Student: I want to learn what makes a nanobody better against the DUF2513 domain-containing protein from a Gemmatimonadales bacterium. These are the two sequences I have, each numbered straight through from its first residue.
Target: MKRDSILLARILKTIEAAPYDFSDTPLDLDLEGYSEDAIAYHVLLLHEAGMITASTHGISDDGRIRPRPIRLTWKGHEYLERTANGMSEEA
Starting nanobody: DVQLQASGGGSVQAGGSLRLSCVASQNVQYFLNMGWYRQVPGSQRERVALISDTIIKYAGSVEGRFTISRDNAKNSIYLQMNNLKPEDSAVYYCRALAIDDYWGQGTQVTVSS

The two are predicted to dock like this:
């Protein structure tokens, strides 16, 4: 499965927009144009990169364990803020 | 993958106006930011304007004269360039950031004194 930069950006922005209530309940992402497999794989990549925290527990509708996002990390927040402000080019 | 098509360049007298357009092959809301950049031969490409969901920024040399805008329905960004000066002459490039950078082909702007 190839890394999709649009999907990565959409996942990060969706997590940032979600309210956080300190329950650490994982988010269910439904992103138009992407399969559950594509979304889960890219959640795994963002977790490996340290951009998000994710649950490795729970079973998807098809009986397979899938990573589900919980929140942005400090690194994830800094990345989105720097890119939204154009600071990645200046700093 | 992602394609950006810039247009609207041309020749104009100093004090004139031009409007640049950039059409993306993806929904422009999916990018982390977009912008306009310009380059003259022998110089580095410089940022002219930046737009994201949260901010708009301009280079100091164009502030008050240029306006960047985004039309989500048309998958486009624009650069309205007013009160053009000979020093604004350059090739103008559209850029989008999602994780990777995407660049359009340039459009030439030539301002005669």
């Amino acid at each position: 499965m190839k890394r999709d930069s649009i999907l990565l950006a959409r996942i990060l922005k969706t997590i940032e927009a979600a309210p956080y209530d300190f329950s650490d309940t994982p988010l269910d992402l439904d992103l138009e144009g992407y399969s559950e497999d594509a979304i889960a794989y890219h959640v795994l990549l963002l977790h490996e990169a340290g951009m998000i925290t994710a649950s490795t527990h729970g079973i998807s509708d098809d009986g397979r364990i899938r990573p589900r996002p919980i929140r942005l990390t400090w690194k994830g927040h800094e990345y989105l803020e720097r890119t939204a402000n154009g600071m990645s080019e200046e700093a | 993958d992602v394609q950006l098509q810039a247009s609207g360049g041309g020749s104009v007298q100093a004090g004139g106006s031009l409007r640049l357009s950039c059409v993306a092959s993806q929904n422009v809301q999916y990018f982390l930011n977009m912008g306009w950049y310009r380059q003259v031969p022998g110089s580095q490409r410089e940022r002219v304007a930046l737009i994201s969901d949260t901010i708009i920024k301009y280079a100091g040399s164009v502030e008050g004269r240029f306006t960047i805008s985004r039309d989500n329905a048309k998958n486009s960004i624009y650069l309205q360039m007013n009160n053009l000066k000979p020093e604004d002459s350059a090739v103008y490039y559209c850029r989008a950031l999602a994780i990777d950078d995407y660049w359009g082909q340039g459009t030439q702007v030539t301002v005669s004194s």
What is this target, and where does the nanobody sit on it?

Tutor: DUF marks a domain of unknown function, and the sequence here may be one domain of a longer protein. The modelled site lies mostly on helices. One stretch runs from Ser5 to Lys13, and another from Tyr79 to Asn85, with Leu46 and Met51 nearby. Past Asn85 the chain loosens into a tail holding Gly86 and the acidic Glu89 and Glu90. So the site combines a greasy patch (Ile6, Leu8, Leu12, Tyr79), basic residues (Arg10, Lys13) and an acidic end. Every structure and every ranking we discuss is computed, and none of it has been measured in a laboratory.

Student: Let's start in CDR3, the nanobody's third binding loop. Asp101 has no steady contact with the target. What does D101K do?

Tutor: The variant ranks better, so it becomes the parent sequence, meaning the best design so far. Lys101 now hydrogen-bonds to the backbone of the target's Glu90. Some neighbouring contacts go, including the salt bridge from the nanobody's Arg47 to Glu90. A likely reason for the gain is charge: a positive side chain suits this acidic tail better than a negative one.

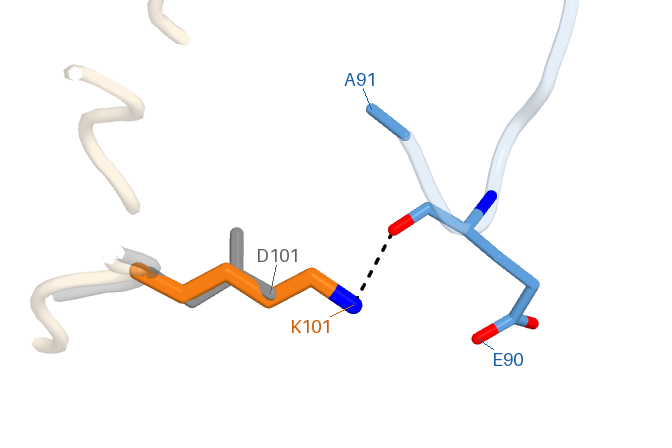
Close-up of D101K, with the old side chain in gray, the new one in orange and the target's Glu90 and Ala91 in blue. In every panel, a dashed line is a polar contact in that particular model; the text counts only contacts that most of the models share.

Student: Arg95 opens CDR3 and only grazes Glu90. What if it changes along with the new lysine, as R95I + K101Y?

Tutor: Together they are predicted to diminish binding, and the parent sequence stays. Ile95 has no steady contact, while Tyr101 gives up the hydrogen bond to Glu90 and rests against Ala91 instead. Both mutations remove a positive charge next to an acidic tail, which may be the cause, but the pair can't tell us which one matters more.

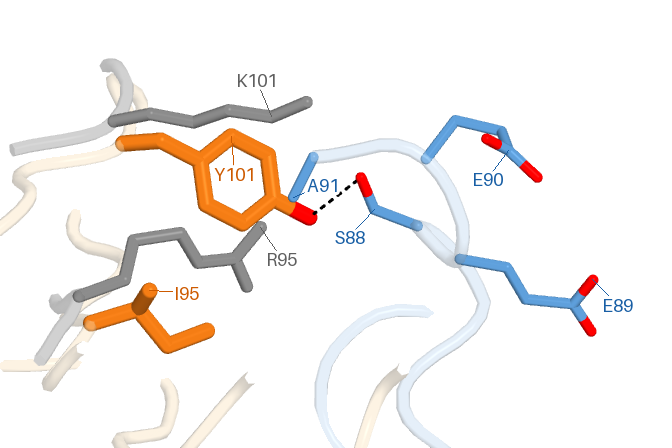
Close-up of R95I + K101Y, with the target's Ser88, Glu89, Glu90 and Ala91.

Student: Ile99 sits further along CDR3, against the target's Ser5, Leu8 and Tyr79. How does I99R + K101E fare?

Tutor: The predicted effect is strongly negative, so neither mutation is kept. The model no longer places the nanobody reliably, which leaves no new contacts to interpret. Arg99 would put a charge into a largely greasy pocket, and Glu101 would put a negative charge beside an acidic tail. Either could plausibly hurt, and the blame can't be divided.

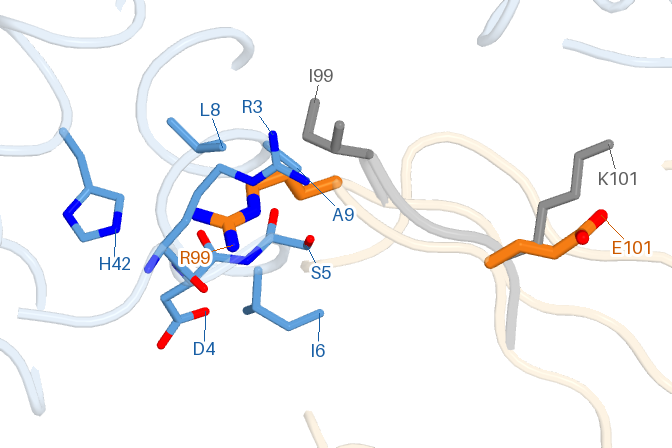
Close-up of I99R + K101E, laid onto the earlier design's pose, with the target's Arg3, Asp4, Ser5, Ile6, Leu8, Ala9 and His42.

Student: And a gentler change at the same position, I99V?

Tutor: It ranks level with the parent sequence, which is retained. Val99 still packs against Ser5 and Leu8 and adds a backbone hydrogen bond to Ser5, but it loses Tyr79. Valine is slightly smaller than isoleucine and just as greasy, so a near-tie is reasonable.

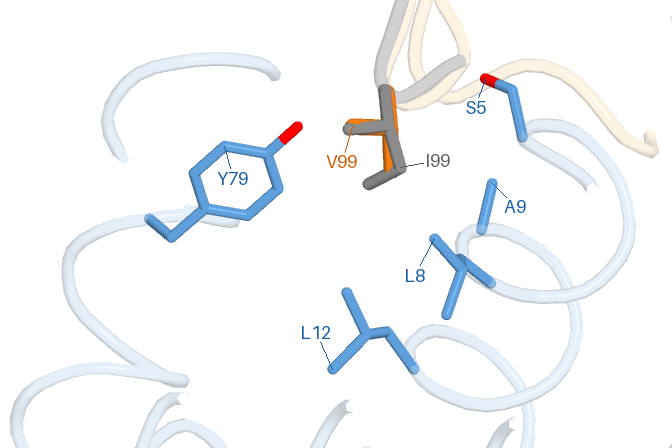
Close-up of I99V, with the target's Ser5, Leu8, Ala9, Leu12 and Tyr79.

Student: Tyr30 is in CDR1, the first binding loop, where it lies over the target's Ile6 and Arg10. With a basic residue right there, what does Y30D do?

Tutor: There is no real change in predicted binding, and the parent sequence stands. Asp30 does form a salt bridge with Arg10, but it gives up the packing on Ile6. Perhaps the new charge pairing and the lost greasy contact roughly cancel.

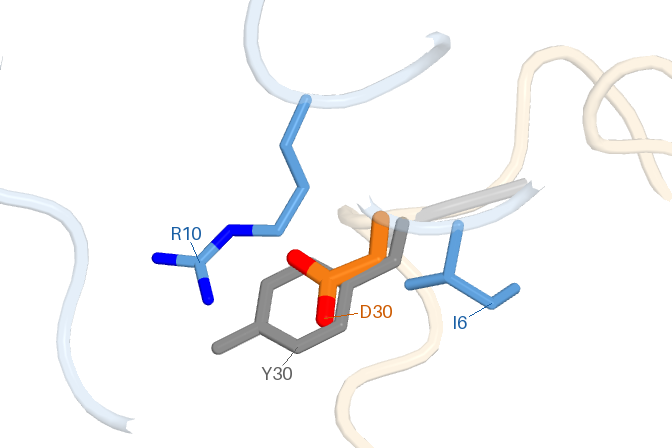
Close-up of Y30D, with the target's Ile6 and Arg10.

Student: Back to position 99, this time with an aromatic ring: I99F?

Tutor: This mutation is predicted to boost binding, and it joins the parent sequence. Phe99 keeps Ser5, Leu8 and Tyr79 and adds Ala9, Leu12 and Met51. The simplest inference is that the pocket has room for a larger greasy side chain than isoleucine. Nearby, Arg95 now hydrogen-bonds to the backbone of Glu89, and Leu97 reaches Ala91.

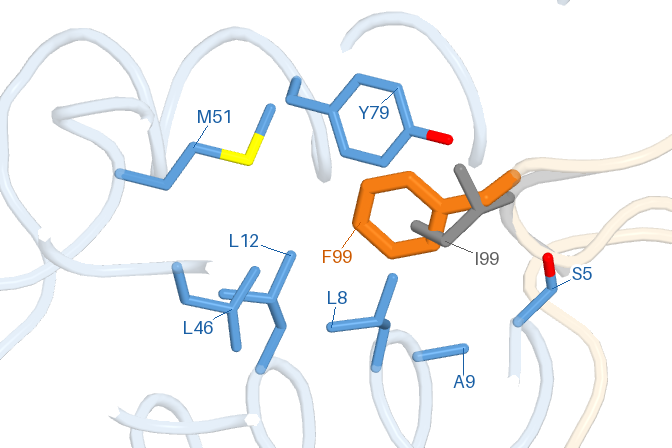
Close-up of I99F, with the target's Ser5, Leu8, Ala9, Leu12, Leu46, Met51 and Tyr79.

Student: In this new parent, Arg95 holds the backbone of Glu89 and Ala91, while Tyr102, at the end of CDR3, lightly touches Ser5 and Ile6. What about R95G + Y102L?

Tutor: It ranks far worse and is dropped. Gly95 has no side chain to make those hydrogen bonds, and Leu102 only brushes Ile6. Leu97 and Lys101 also lose their packing on the tail. Losing the arginine's polar contacts may contribute, but the two mutations came together, so the size of each effect is unknown.

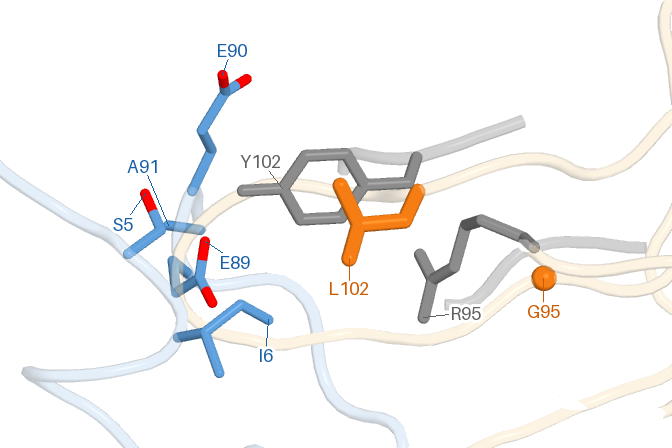
Close-up of R95G + Y102L, with the target's Ser5, Ile6, Glu89, Glu90 and Ala91.

Student: Lys57 belongs to CDR2, the second loop, and its side chain hydrogen-bonds to the backbone of Asn85. What does K57M do?

Tutor: The predicted effect is negative, so Lys57 remains. Met57 makes only slight contact with Asn85. Methionine can't replace lysine's charged, hydrogen-bonding end, which probably explains at least part of the loss. Arg95 also loses its hydrogen bonds to the tail in this model.

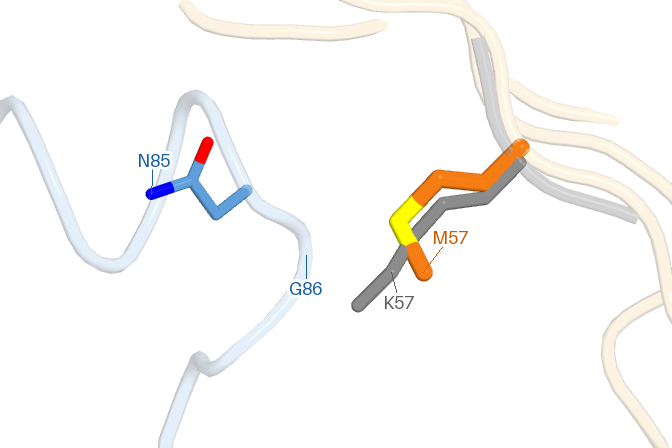
Close-up of K57M, with the target's Asn85 and Gly86.

Student: Ala98 is a tiny CDR3 residue resting on Ile6. Is there room for something longer and polar, as in A98Q?

Tutor: The variant ranks far worse, and the alanine is kept. The model loses any dependable pose, so contacts can't show why. Glutamine is both bulkier and more polar than alanine, and a small spot beside Ile6 may accept neither property.

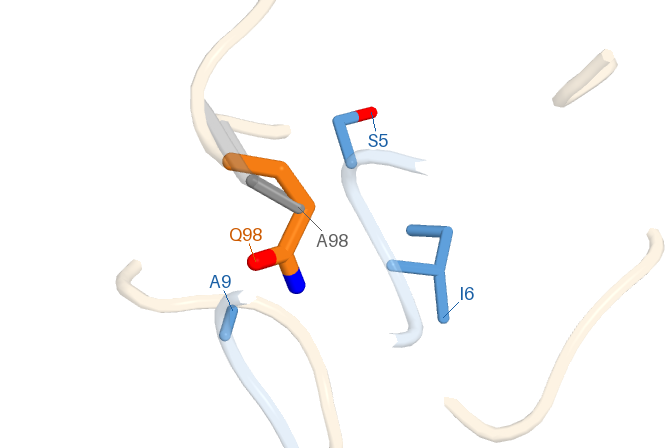
Close-up of A98Q, with the target's Ser5, Ile6 and Ala9.

Student: Serine is much closer to alanine in size. Suppose it replaces Ala98 and also its neighbour Leu97, which packs on Thr83 and Ala91: L97S + A98S?

Tutor: That pair is predicted to diminish binding, and the parent sequence doesn't change. Ser97 just grazes Glu89, so the packing on Thr83 and Ala91 is gone. Ser98 trades its contact with Ile6 for a backbone hydrogen bond to Tyr79. Swapping greasy side chains for small polar ones is a fair suspect, though the two positions aren't separated.

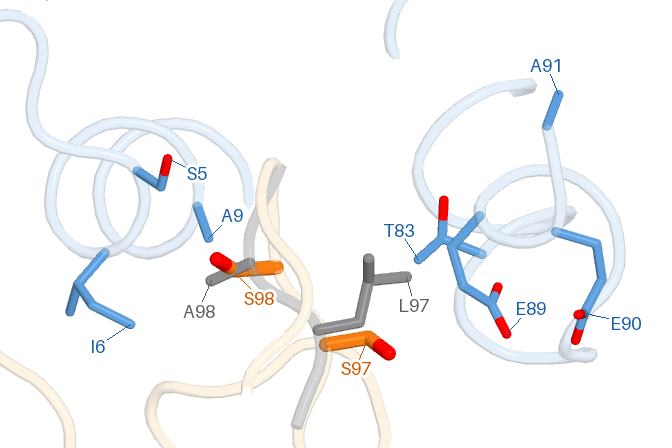
Close-up of L97S + A98S, with the target's Ser5, Ile6, Ala9, Thr83, Glu89, Glu90 and Ala91.

Student: Leu50, in CDR2, lightly touches Asn85, Gly86 and Ala91. Does L50I, a swap between two side chains of equal size, matter?

Tutor: It ranks worse, so leucine stays. Ile50 makes similarly light contacts, now with Ala84, Asn85 and Gly86. The larger differences are elsewhere: Arg95 loses its hydrogen bonds to the tail, and Leu97 loses Ala91. The contacts don't clearly show why so small a swap would cause that.

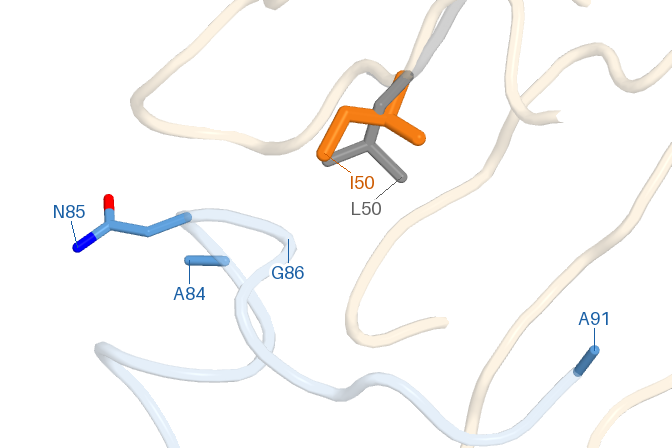
Close-up of L50I, with the target's Ala84, Asn85, Gly86 and Ala91.

Student: Leu97 packs on Thr83 and Ala91, and Lys101 packs on Glu90. What happens with L97R + K101N?

Tutor: Predicted binding is about equal, and the parent sequence is retained. Arg97 still packs on Thr83 and gains a salt bridge with Glu89, while Asn101 only skims Glu89 and Glu90. One positive charge appears near the tail as another disappears, which may be why the result balances.

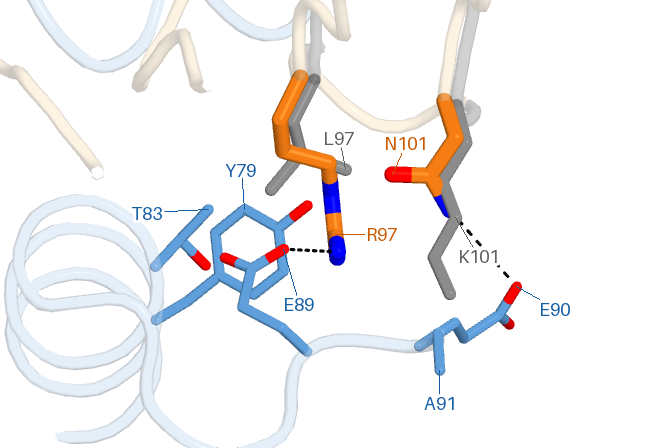
Close-up of L97R + K101N, with the target's Tyr79, Thr83, Glu89, Glu90 and Ala91.

Student: Let's return to Tyr30 over Ile6 and Arg10. Y30F removes only the hydroxyl group. Does that register?

Tutor: Hardly: the variant ranks about the same and isn't carried forward. Phe30 keeps its packing on Arg10 but no longer packs on Ile6. The tyrosine's hydroxyl seems to add little here.

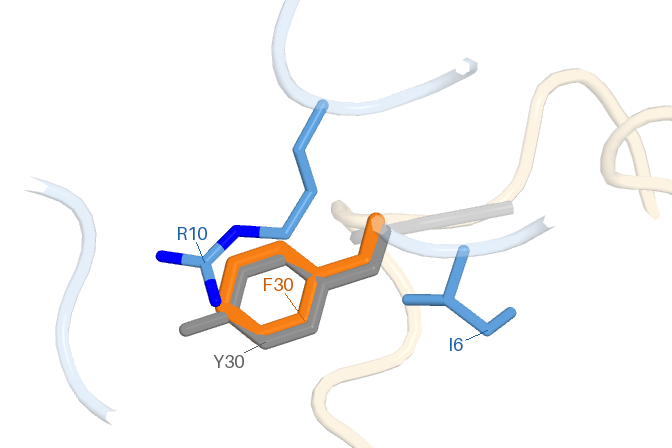
Close-up of Y30F, with the target's Ile6 and Arg10.

Student: Phe99 now fills the pocket lined by Leu8, Leu12, Met51 and Tyr79. Would a flexible greasy chain do as well, as in F99M?

Tutor: The variant ranks worse, so phenylalanine stays. Met99 keeps Ser5, Leu8, Leu12 and Tyr79 and adds a backbone hydrogen bond to Ser5, but it loses Ala9 and Met51. Being greasy doesn't seem to be enough; the aromatic ring appears to fill this pocket better.

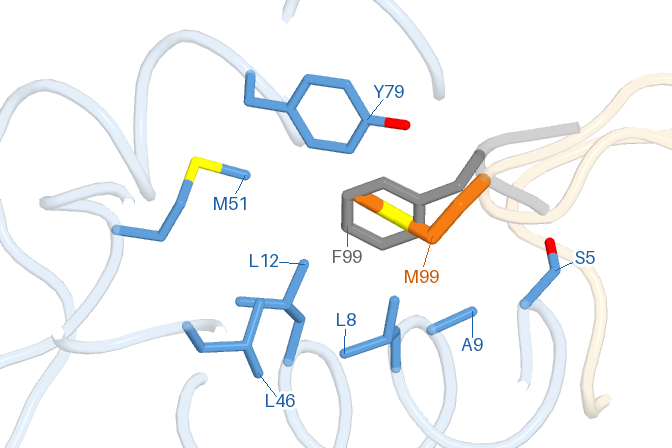
Close-up of F99M, with the target's Ser5, Leu8, Ala9, Leu12, Leu46, Met51 and Tyr79.

Student: Now a pair from two loops. Ile55 in CDR2 packs on Ala84 and Asn85, and Leu97 in CDR3 packs on Thr83 and Ala91. What about I55V + L97F?

Tutor: The predicted effect is positive, and both mutations enter the parent sequence. Val55 touches Ala84 and Asn85 more lightly than isoleucine did. Phe97 keeps Thr83 but gives up Ala91. Around them, Leu50 now packs on Asn85 and Gly86, and Tyr102 on Ile6. The improved packing by these neighbours may account for the gain, but we can't say which mutation brings it.

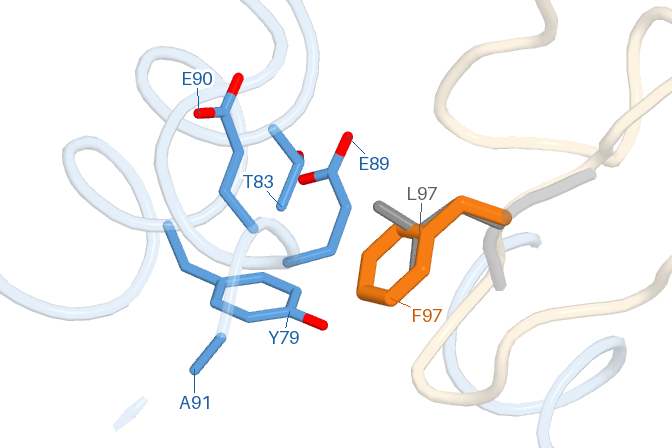
Close-up of L97F from the I55V + L97F variant, with the target's Tyr79, Thr83, Glu89, Glu90 and Ala91.

Student: Asn33, in CDR1, hydrogen-bonds to the backbone of Thr83, and Lys57 does the same with Asn85. What does N33T + K57L do?

Tutor: It is predicted to diminish binding, and the parent sequence holds. Thr33 packs on Thr83 without the hydrogen bond, and Leu57 only skims Asn85 and Gly86. Leu50 loses its packing too. Two side-chain hydrogen bonds vanish at once, a plausible cause. K57M alone also ranked worse, so the lysine's loss probably contributes, while the share due to Asn33 stays open.

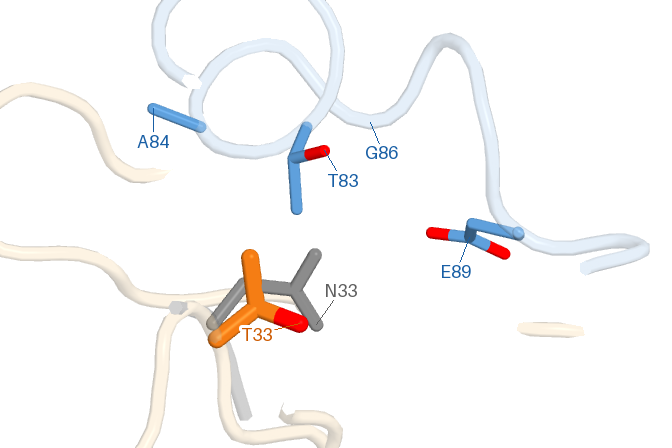
Close-up of N33T from the N33T + K57L variant, with the target's Thr83, Ala84, Gly86 and Glu89.

Student: Tyr102 now packs on Ile6. Does its hydroxyl matter, judging by Y102F?

Tutor: Apparently not: predicted binding is essentially unchanged, and tyrosine stays. Phe102 packs on Ile6 just as before, which suggests that the ring supplies most of what this position offers.

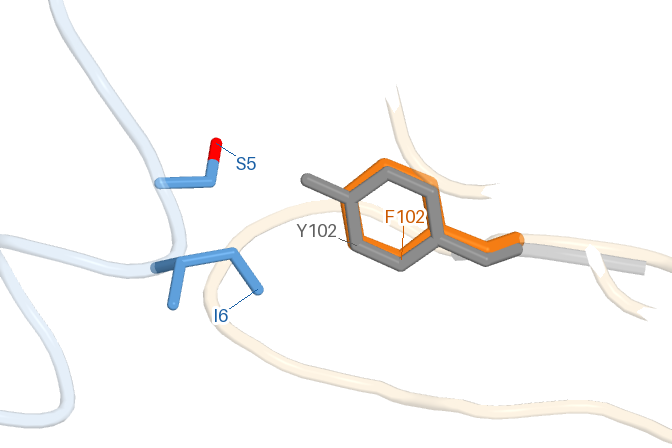
Close-up of Y102F, with the target's Ser5 and Ile6.

Student: And Tyr30 once more, this time with a small polar side chain, Y30N?

Tutor: This one is also a near-tie, so the parent sequence remains as it is. Asn30 still packs on both Ile6 and Arg10. Having kept the same contacts with a smaller, polar side chain, the position looks undemanding.

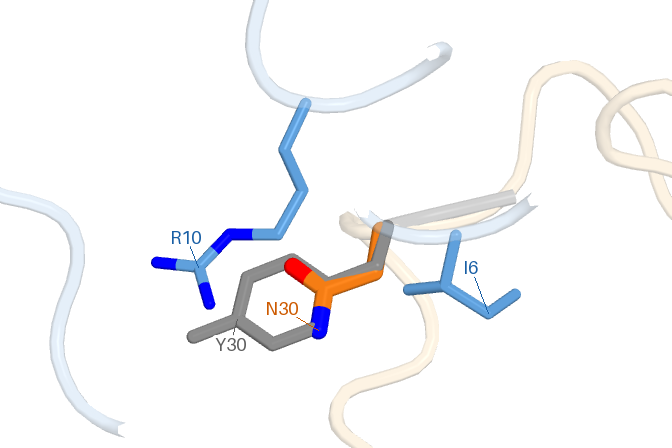
Close-up of Y30N, with the target's Ile6 and Arg10.

Student: So which design ends up best overall?

Tutor: The one carrying D101K, I99F, I55V and L97F. It ranks far better than the starting nanobody, and its predicted interface is confident.
Final nanobody: DVQLQASGGGSVQAGGSLRLSCVASQNVQYFLNMGWYRQVPGSQRERVALISDTVIKYAGSVEGRFTISRDNAKNSIYLQMNNLKPEDSAVYYCRAFAFDKYWGQGTQVTVSS

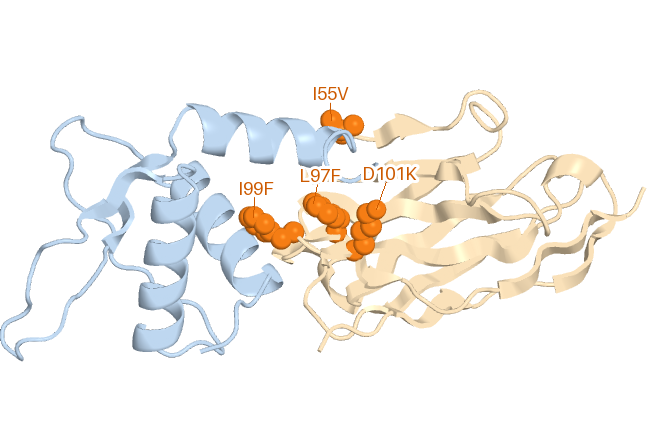
The whole final complex, with the target in pale blue, the nanobody in pale orange and the side chains that differ from the start shown as orange spheres.

Student: What, then, does this target want from a binder?

Tutor: Above all, the predictions favor a large aromatic side chain at position 99, in the pocket formed by Ser5, Leu8, Ala9, Leu12, Met51 and Tyr79. Phenylalanine ranks above isoleucine and methionine there, valine only matches isoleucine, and arginine appears only in a variant that fails badly.

Next to it, position 98 is best left as alanine, since glutamine ranks far worse and serine, tested alongside another change, does no better than worse. Position 97 seems to suit a greasy side chain against Thr83. Phenylalanine arrives there in a winning pair, serine in a losing one, and arginine in a tie, so that lesson is tentative.

Near the acidic tail, the predictions favor lysine over aspartate at 101. Its contact with Glu90 isn't among the steady ones in the final model, however, and asparagine ties when paired with L97R, so the preference isn't absolute. Keeping Arg95 looks prudent, but it was only ever changed together with other residues.

On the CDR2 side, Lys57 should keep its hydrogen bond to the backbone of Asn85, and Leu50 should stay leucine. Asn33 binds the backbone of Thr83 and is worth keeping, though it was never tested alone. In the final model, Asp53 also pairs with Lys13, a contact no variant probes.

Position 102 needs only its aromatic ring over Ile6, and position 30 accepts tyrosine, phenylalanine, aspartate or asparagine about equally. What the predictions warn against most is bulk or polarity at 98, the loss of lysine at 57, and probably charge in the pocket at 99.